The target is a four-helix bundle protein from candidate phyla bacteria.

Target sequence: MYNGPELNESINSFTDLNAWKKAHELVLDIYSVTKTFPREELFGLVSQMRRAGASVTSNIAEGFSRNSSKEKIQFYTTAKGSLTELQSQLMIGRDIGYMLSHNFDDLFKKSKVVHKLVNGLIKTSKSYVI

Starting binder sequence: MSTEEKIREFSEIFRRYLELKYGPRGEGDEEERRREIRELEERMKELIKEFDDEEFEKLEEVAEKVQFEVYLALKKAEEE

Structure prediction before any mutation:
């Protein structure tokens, strides 16, 4: 039984997934940019953004490891929800002045790439639901 | 308080805060839960003022670990 999300690729670990690689890259950037936020946000917006980011990568990895297409879809959908939450938080960070516009634009662009890749995982997983 | 003691105190408060904020909604009084969350926020806010730049960098690293540990613990509890 083939358990990978993409056909015809040598994918043996969640770290081989483009969705995971791009999400991980985004999460590292989130950690970097949030270091510049006011200290009082450590348990506020900083904590919220880092938690949402960790949820994206964690749920992609979990979905990859599941054998059931329905379980895969559940985890990947959760990852997408966490990514949307992160996008809202990025907008808050921009609008309250915590980050420069070009940093926001870069991160938001990366988040849209991750969103597309996670949608691809969901679509592939749905093609195997019977 | 020593740097280590301040970090430990913050970590305990932050862990409880995360558990209340993101944990399951029990049968407890929702208004009392929100009041406790606000109290913990105020305690953390005041405690952060006690950290110099070097101490805060250490605190941030520990806070990241605490947050991830609580996230995984709550996620695992949901699956059960």
């Amino acid at each position: 039984m083939y358990n990978g999300p993409e056909l015809n690729e040598s994918i043996n670990s969640f770290t081989d997934l483009n969705a995971w690689k791009k999400a991980h890259e985004l999460v590292l950037d989130i950690y970097s940019v949030t270091k510049t936020f006011p200290r009082e946000e450590l348990f506020g917006l900083v904590s919220q953004m880092r938690r949402a980011g960790a949820s994206v990568t964690s749920n992609i990895a979990e979905g990859f490891s599941r054998n059931s297409s329905k379980e895969k879809i559940q985890f990947y959908t959760t990852a997408k929800g966490s990514l949307t939450e992160l996008q809202s938080q990025l907008m808050i960070g921009r609008d309250i002045g915590y980050m420069l516009s070009h940093n926001f634009d870069d991160l938001f662009k990366k988040s849209k790439v991750v969103h597309k890749l996670v949608n691809g995982l969901i679509k592939t997983s749905k093609s195997y639901v019977i | 308080m020593s740097t280590e003691e301040k970090i430990r105190e913050f970590s305990e408060i932050f862990r409880r805060y995360l558990e209340l904020k993101y944990g399951p909604r029990g049968e407890g009084d929702e208004e009392e839960r929100r009041r406790e969350i606000r109290e913990l926020e105020e305690r953390m806010k005041e405690l952060i003022k006690e950290f110099d730049d070097e101490e805060f960098e250490k605190l941030e690293e520990v806070a990241e670990k605490v947050q991830f540990e609580v996230y995984l613990a709550l996620k695992k509890a949901e699956e059960e």

Structures and effects on binding are all computed, and none comes from an experiment.

Once the binder replacements F56Y, Q67L and E79R are made, the predicted interaction with the target is undermined. In helix 3, Y56 keeps the contacts with target R39 and L42, but L67 cannot form the glutamine's hydrogen bonds to target S47. R79 removes a like-charge approach to target E62 while giving up a salt bridge to target R66. The lost polar bonds may be responsible, and the starting binder remains the working design.

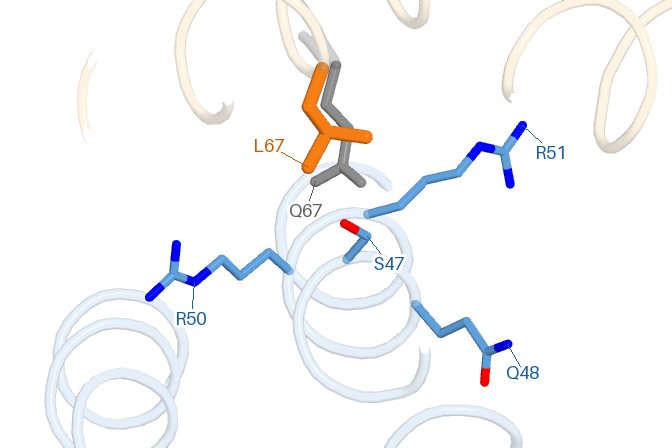
Q67L near target S47, Q48, R50 and R51, with the old side chain gray, the new one orange and target residues blue. Only one of the repeated predictions is pictured each time, with dashes for its possible hydrogen bonds; the description keeps to bonds found in a majority of the models.

In simulations, the A63F, Y71F, L74Y mutant is predicted to bind far less favorably than the working design. Originally, A63 sits against target L42, Y71 lies along target R51, S55 and S58, and L74 only grazes R51. The mutant has no reliable modelled pose. Added bulk at 63 or 74 could crowd the interface, but the replacements cannot be separated.

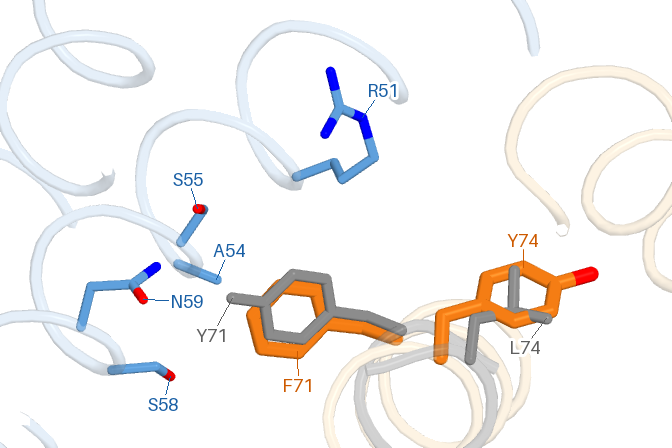
Y71F and L74Y near target R51, A54, S55, S58 and N59.

What E41R, F56Y and E64D together produce is tighter predicted binding. R41 in helix 2 still rests on target F43, and Y56 on target R39 and L42. The shorter D64 keeps the contact with target Y31 and the salt bridge to target R50, though it no longer packs against that arginine. Binder F10 gains contact with F43, while binder I48 shifts from F43 to L42. No single replacement can be credited, and all three enter the working design.

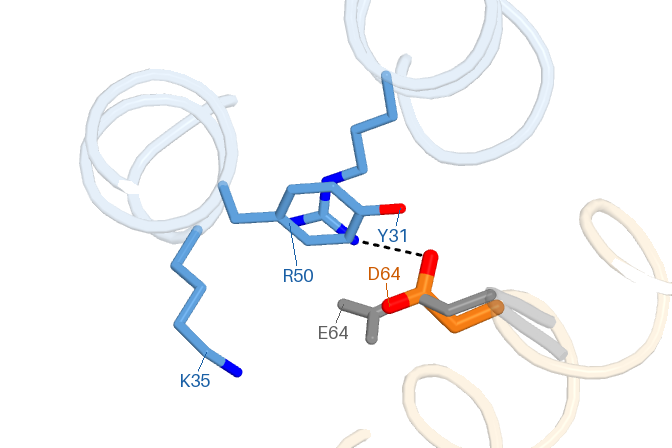
E64D near target Y31, K35 and R50.

By the calculation, L74V appears to boost binding. Both side chains merely brush target R51 from helix 3, and binder I48 loses its packing against target R39 and L42. These contacts do not explain the gain. V74 is carried forward.

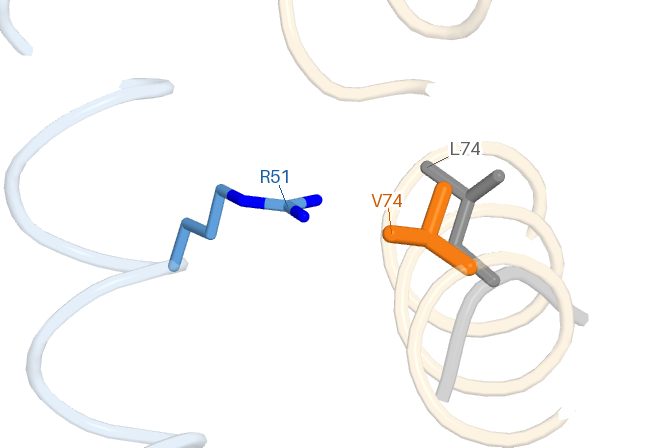
L74V beside target R51.

With E9L in place, the predicted interaction stays about as it is in the working design. Neither glutamate nor leucine at this helix 1 position makes lasting contact with the target, which probably explains the indifference to charge. E9 is retained.

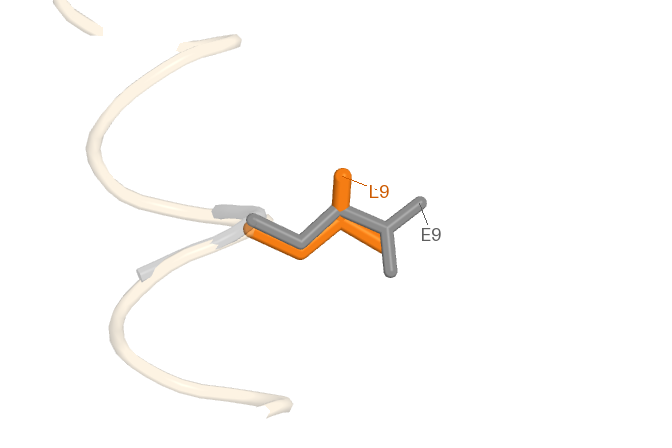
E9L, with no target residue close enough to be drawn.

The K21R, K75H mutant is predicted to bind less favorably than the working design. Position 21 in helix 1 stays at the fringe of target Q48. In helix 3, K75 hydrogen-bonds to target S58 and forms a salt bridge with target E62, whereas the shorter, largely neutral H75 only hydrogen-bonds to E62. Losing that charge pair may outweigh a salt bridge gained between binder E79 and target R66, although R21 could also contribute.

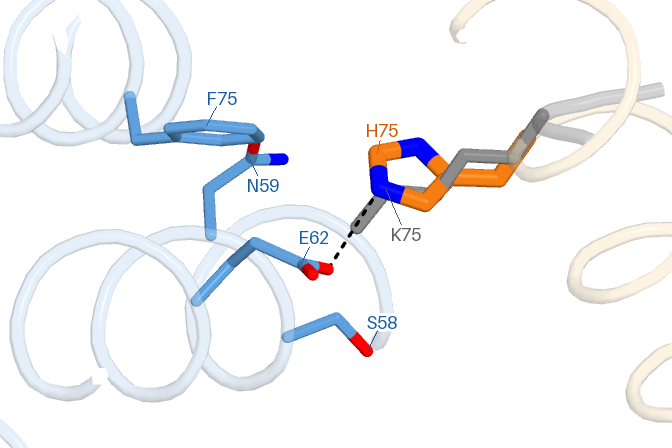
K75H near target S58, N59, E62 and F75.

Y56V produces much weaker predicted binding. The tyrosine ring lies against target R39 and L42, and with valine the complex cannot be placed with confidence. Since phenylalanine also makes these contacts, the likely requirement is a side chain large enough to span both residues.

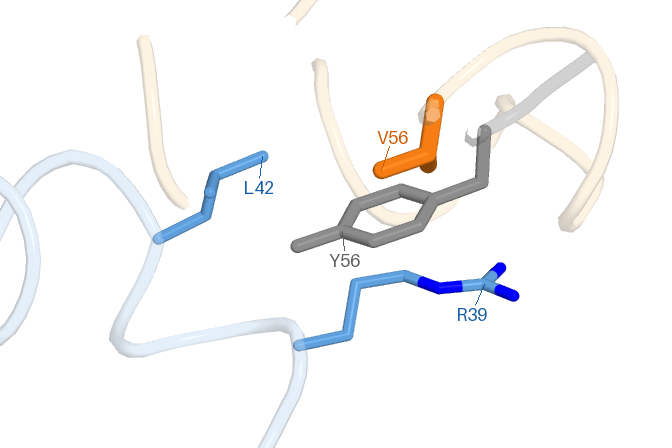
Y56V beside target R39 and L42.

According to the modelling, E60F with A63W appears to compromise binding severely. In the working design, E60 forms salt bridges with target K35 and R50, and A63 sits close against target L42. No dependable pose emerges for the mutant. Phenylalanine cannot pair with those charges, and tryptophan may not fit the space that alanine occupies.

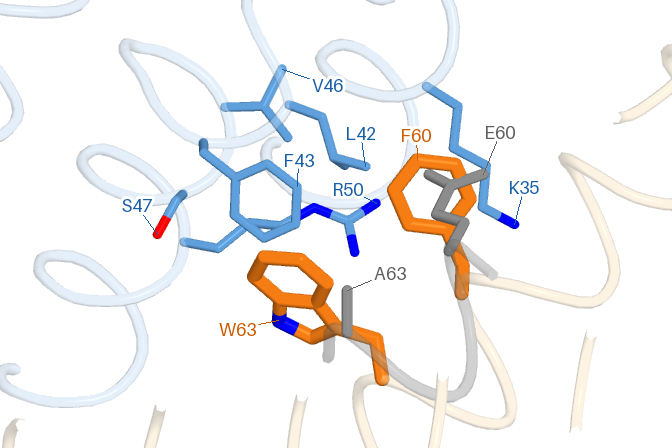
E60F and A63W near target K35, L42, F43, V46, S47 and R50.

Once E60R and Y71F are made, the predicted interaction is roughly preserved, though the pose shifts. R60 loses the salt bridges and lies against the like-charged target K35. F71 leaves target S55 and S58 for S47 and R50, keeping R51. Binder Y56 and L59 release target L42 and Q67 loses its bond to the S47 backbone, while binder F14 reaches L42 and Y17 packs against target F43. The new packing may offset the losses. The working design is unchanged.

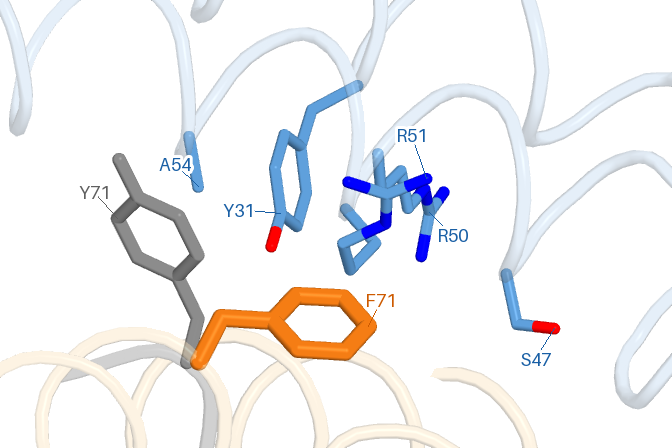
Y71F near target Y31, S47, R50, R51 and A54, with the earlier binder laid onto the new pose.

In the simulated complex, the K21L mutant is expected to bind far less favorably than the working design. The lysine only skims target Q48, and the leucine has no persistent target contact, while binder I48 regains target R39 and L42. Such modest changes do not account for so large a drop.

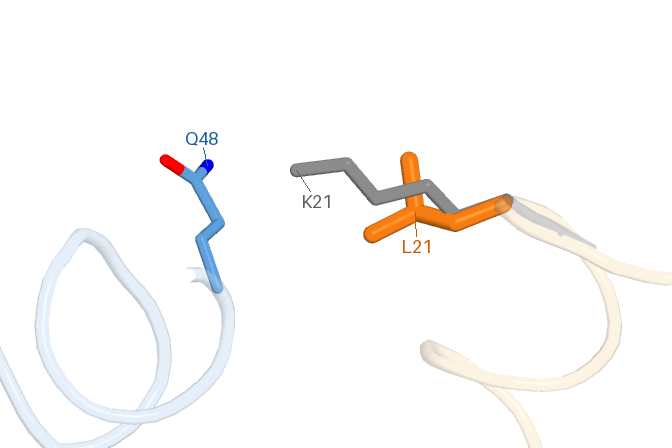
K21L beside target Q48.

The result of K21Y, Y56F and Y71F is weaker predicted binding. Y21 remains marginal to target Q48, F56 holds target R39 and L42, and F71 adds target A54 to its contacts with R51, S55 and S58. With packing maintained, the cause is unclear. It could be the missing hydroxyl groups or the loss of K21, which is also replaced in two earlier mutants that fare worse than the working design.

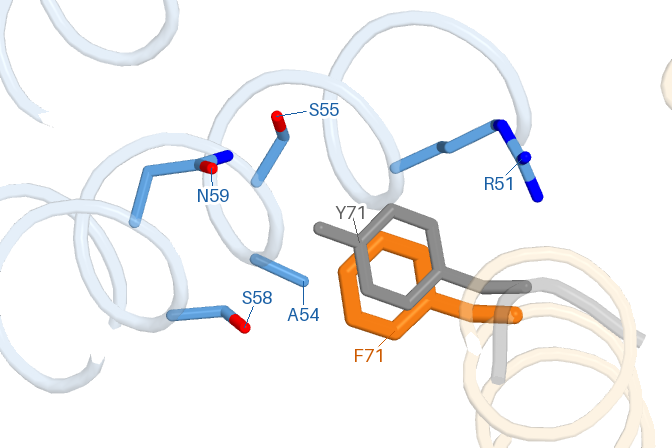
Y71F near target R51, A54, S55, S58 and N59.

Computationally, D52A appears to impair binding greatly. D52 lies in the loop before helix 3, with only a glancing contact to target R39, yet the mutant has no trustworthy pose. The aspartate may shape the loop so that its binder neighbours F51 and D53 can engage R39, or may help attract that arginine.

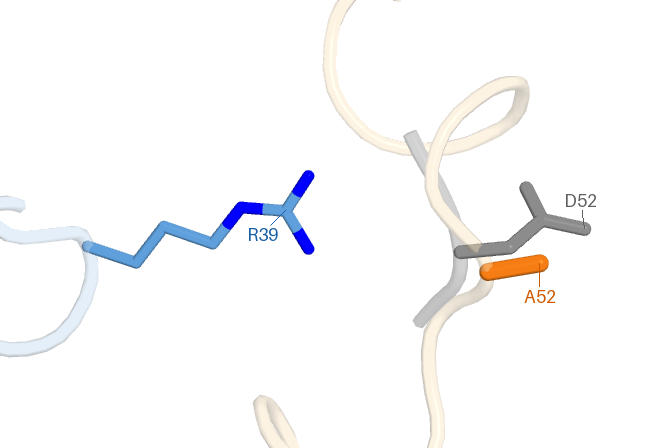
D52A beside target R39, with the mutant laid onto the earlier design's pose.

After F10N, Y22K and Y71R, the predicted interaction is badly undermined. In helix 1, N10 keeps target F43 but loses L42, and K22 puts a positive charge near target R51, where the tyrosine ring had packed. R71 hydrogen-bonds to target S58 and the A54 backbone but also abandons R51. Binder Y17 loses its bond to the F43 backbone. Lost aromatic packing and charge repulsion are plausible causes.

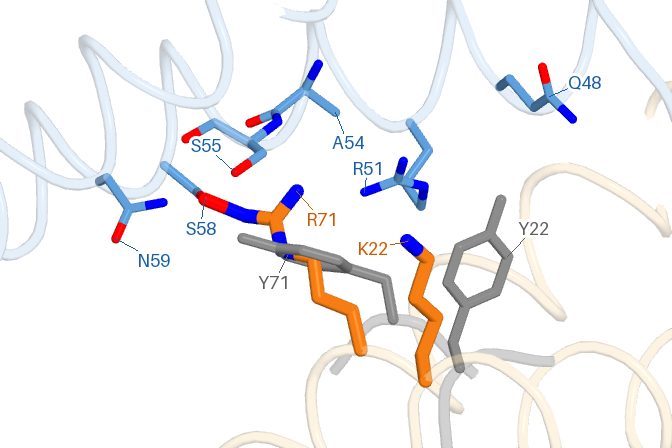
Y71R and Y22K near target Q48, R51, A54, S55, S58 and N59.

Simulations predict that the Y17H, F68W mutant binds more favorably than the working design. H17 gives up the tyrosine's hydrogen bond to the backbone of target F43. In helix 3, F68 has no sustained target contact, but the larger W68 reaches target A54, and binder F14 gains contact with target S47. The added packing may outweigh the lost bond, though neither replacement is tested alone. Both join the working design.

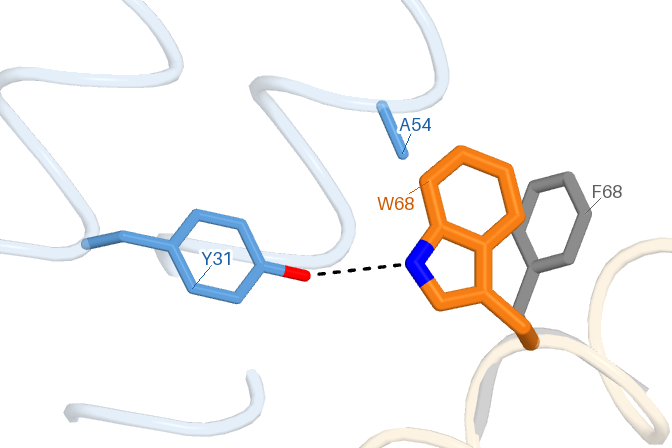
F68W near target Y31 and A54.

What F14W and Y22F produce is far weaker predicted binding. W14 still contacts target F43 and S47, but F22 largely withdraws from target R51. Binder Q67 also loses its hydrogen bond to S47, and binder Y71 its contact with target S55. The larger ring at 14 may push the surfaces apart, or the hydroxyl at 22 may help seat them.

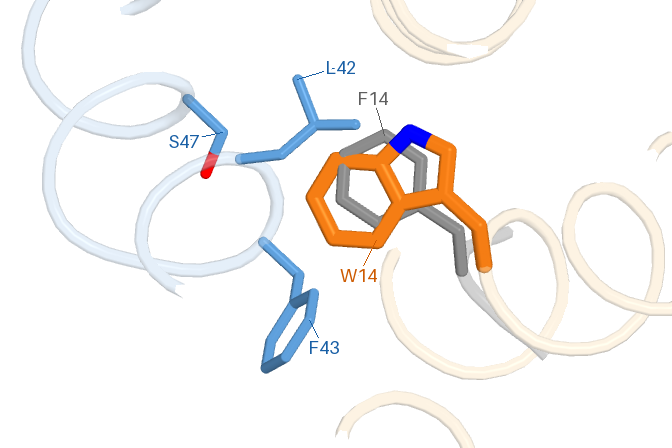
F14W near target L42, F43 and S47.

In the calculation, K65R appears to be about neutral for binding. This helix 3 position keeps its positive charge and has no regular contact with the target in either form. K65 is retained.

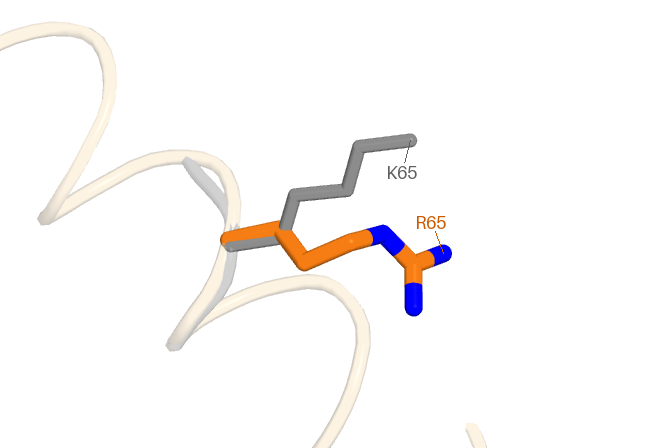
K65R, with no target residue close enough to be drawn.

The best design overall carries Y17H, E41R, F56Y, E64D, F68W and L74V. It has a confidently modelled interface and is predicted to bind far better than the starting binder.

Final binder sequence: MSTEEKIREFSEIFRRHLELKYGPRGEGDEEERRREIRELRERMKELIKEFDDEEYEKLEEVADKVQWEVYLAVKKAEEE

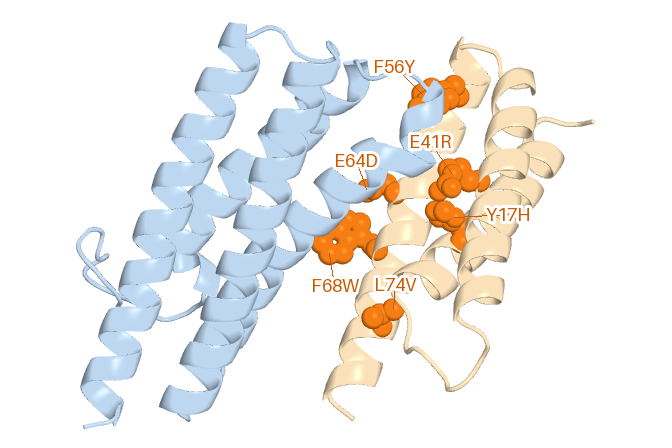
The whole final complex, with the target pale blue, the binder pale orange and side chains that differ from the start as orange spheres.

The predictions favor a binder that covers target L42 and F43 with nonpolar surface. Binder F10, F14, M44 and R41 surround F43, while L59, a small A63 and an aromatic residue at 56 meet L42. Target R39 is held by that same ring, the binder F51 backbone and binder D53, with the neighbouring D52 best left in place.

Further along, the predictions favor binder D64 against target Y31, a hydrogen-bonding Q67 at target S47, W68 over target A54, and aromatic rings at 22 and 71 against target R51. Binder K75 complements target E62. Binder E60 pairs with target K35 and R50, although one mutant with a shifted pose does without it. At the edges, lysine at 21 and valine at 74 are preferred for reasons the contacts do not reveal, while 9 and 65 tolerate the replacements tried.

The clearest replacements to avoid, each predicted to be very costly on its own, are Y56V, D52A and K21L. Evidence from combined replacements also argues against large rings at 63, tryptophan at 14, positive charges at 22 and 71, and removing the polar side chain at 67 or the charge at 75.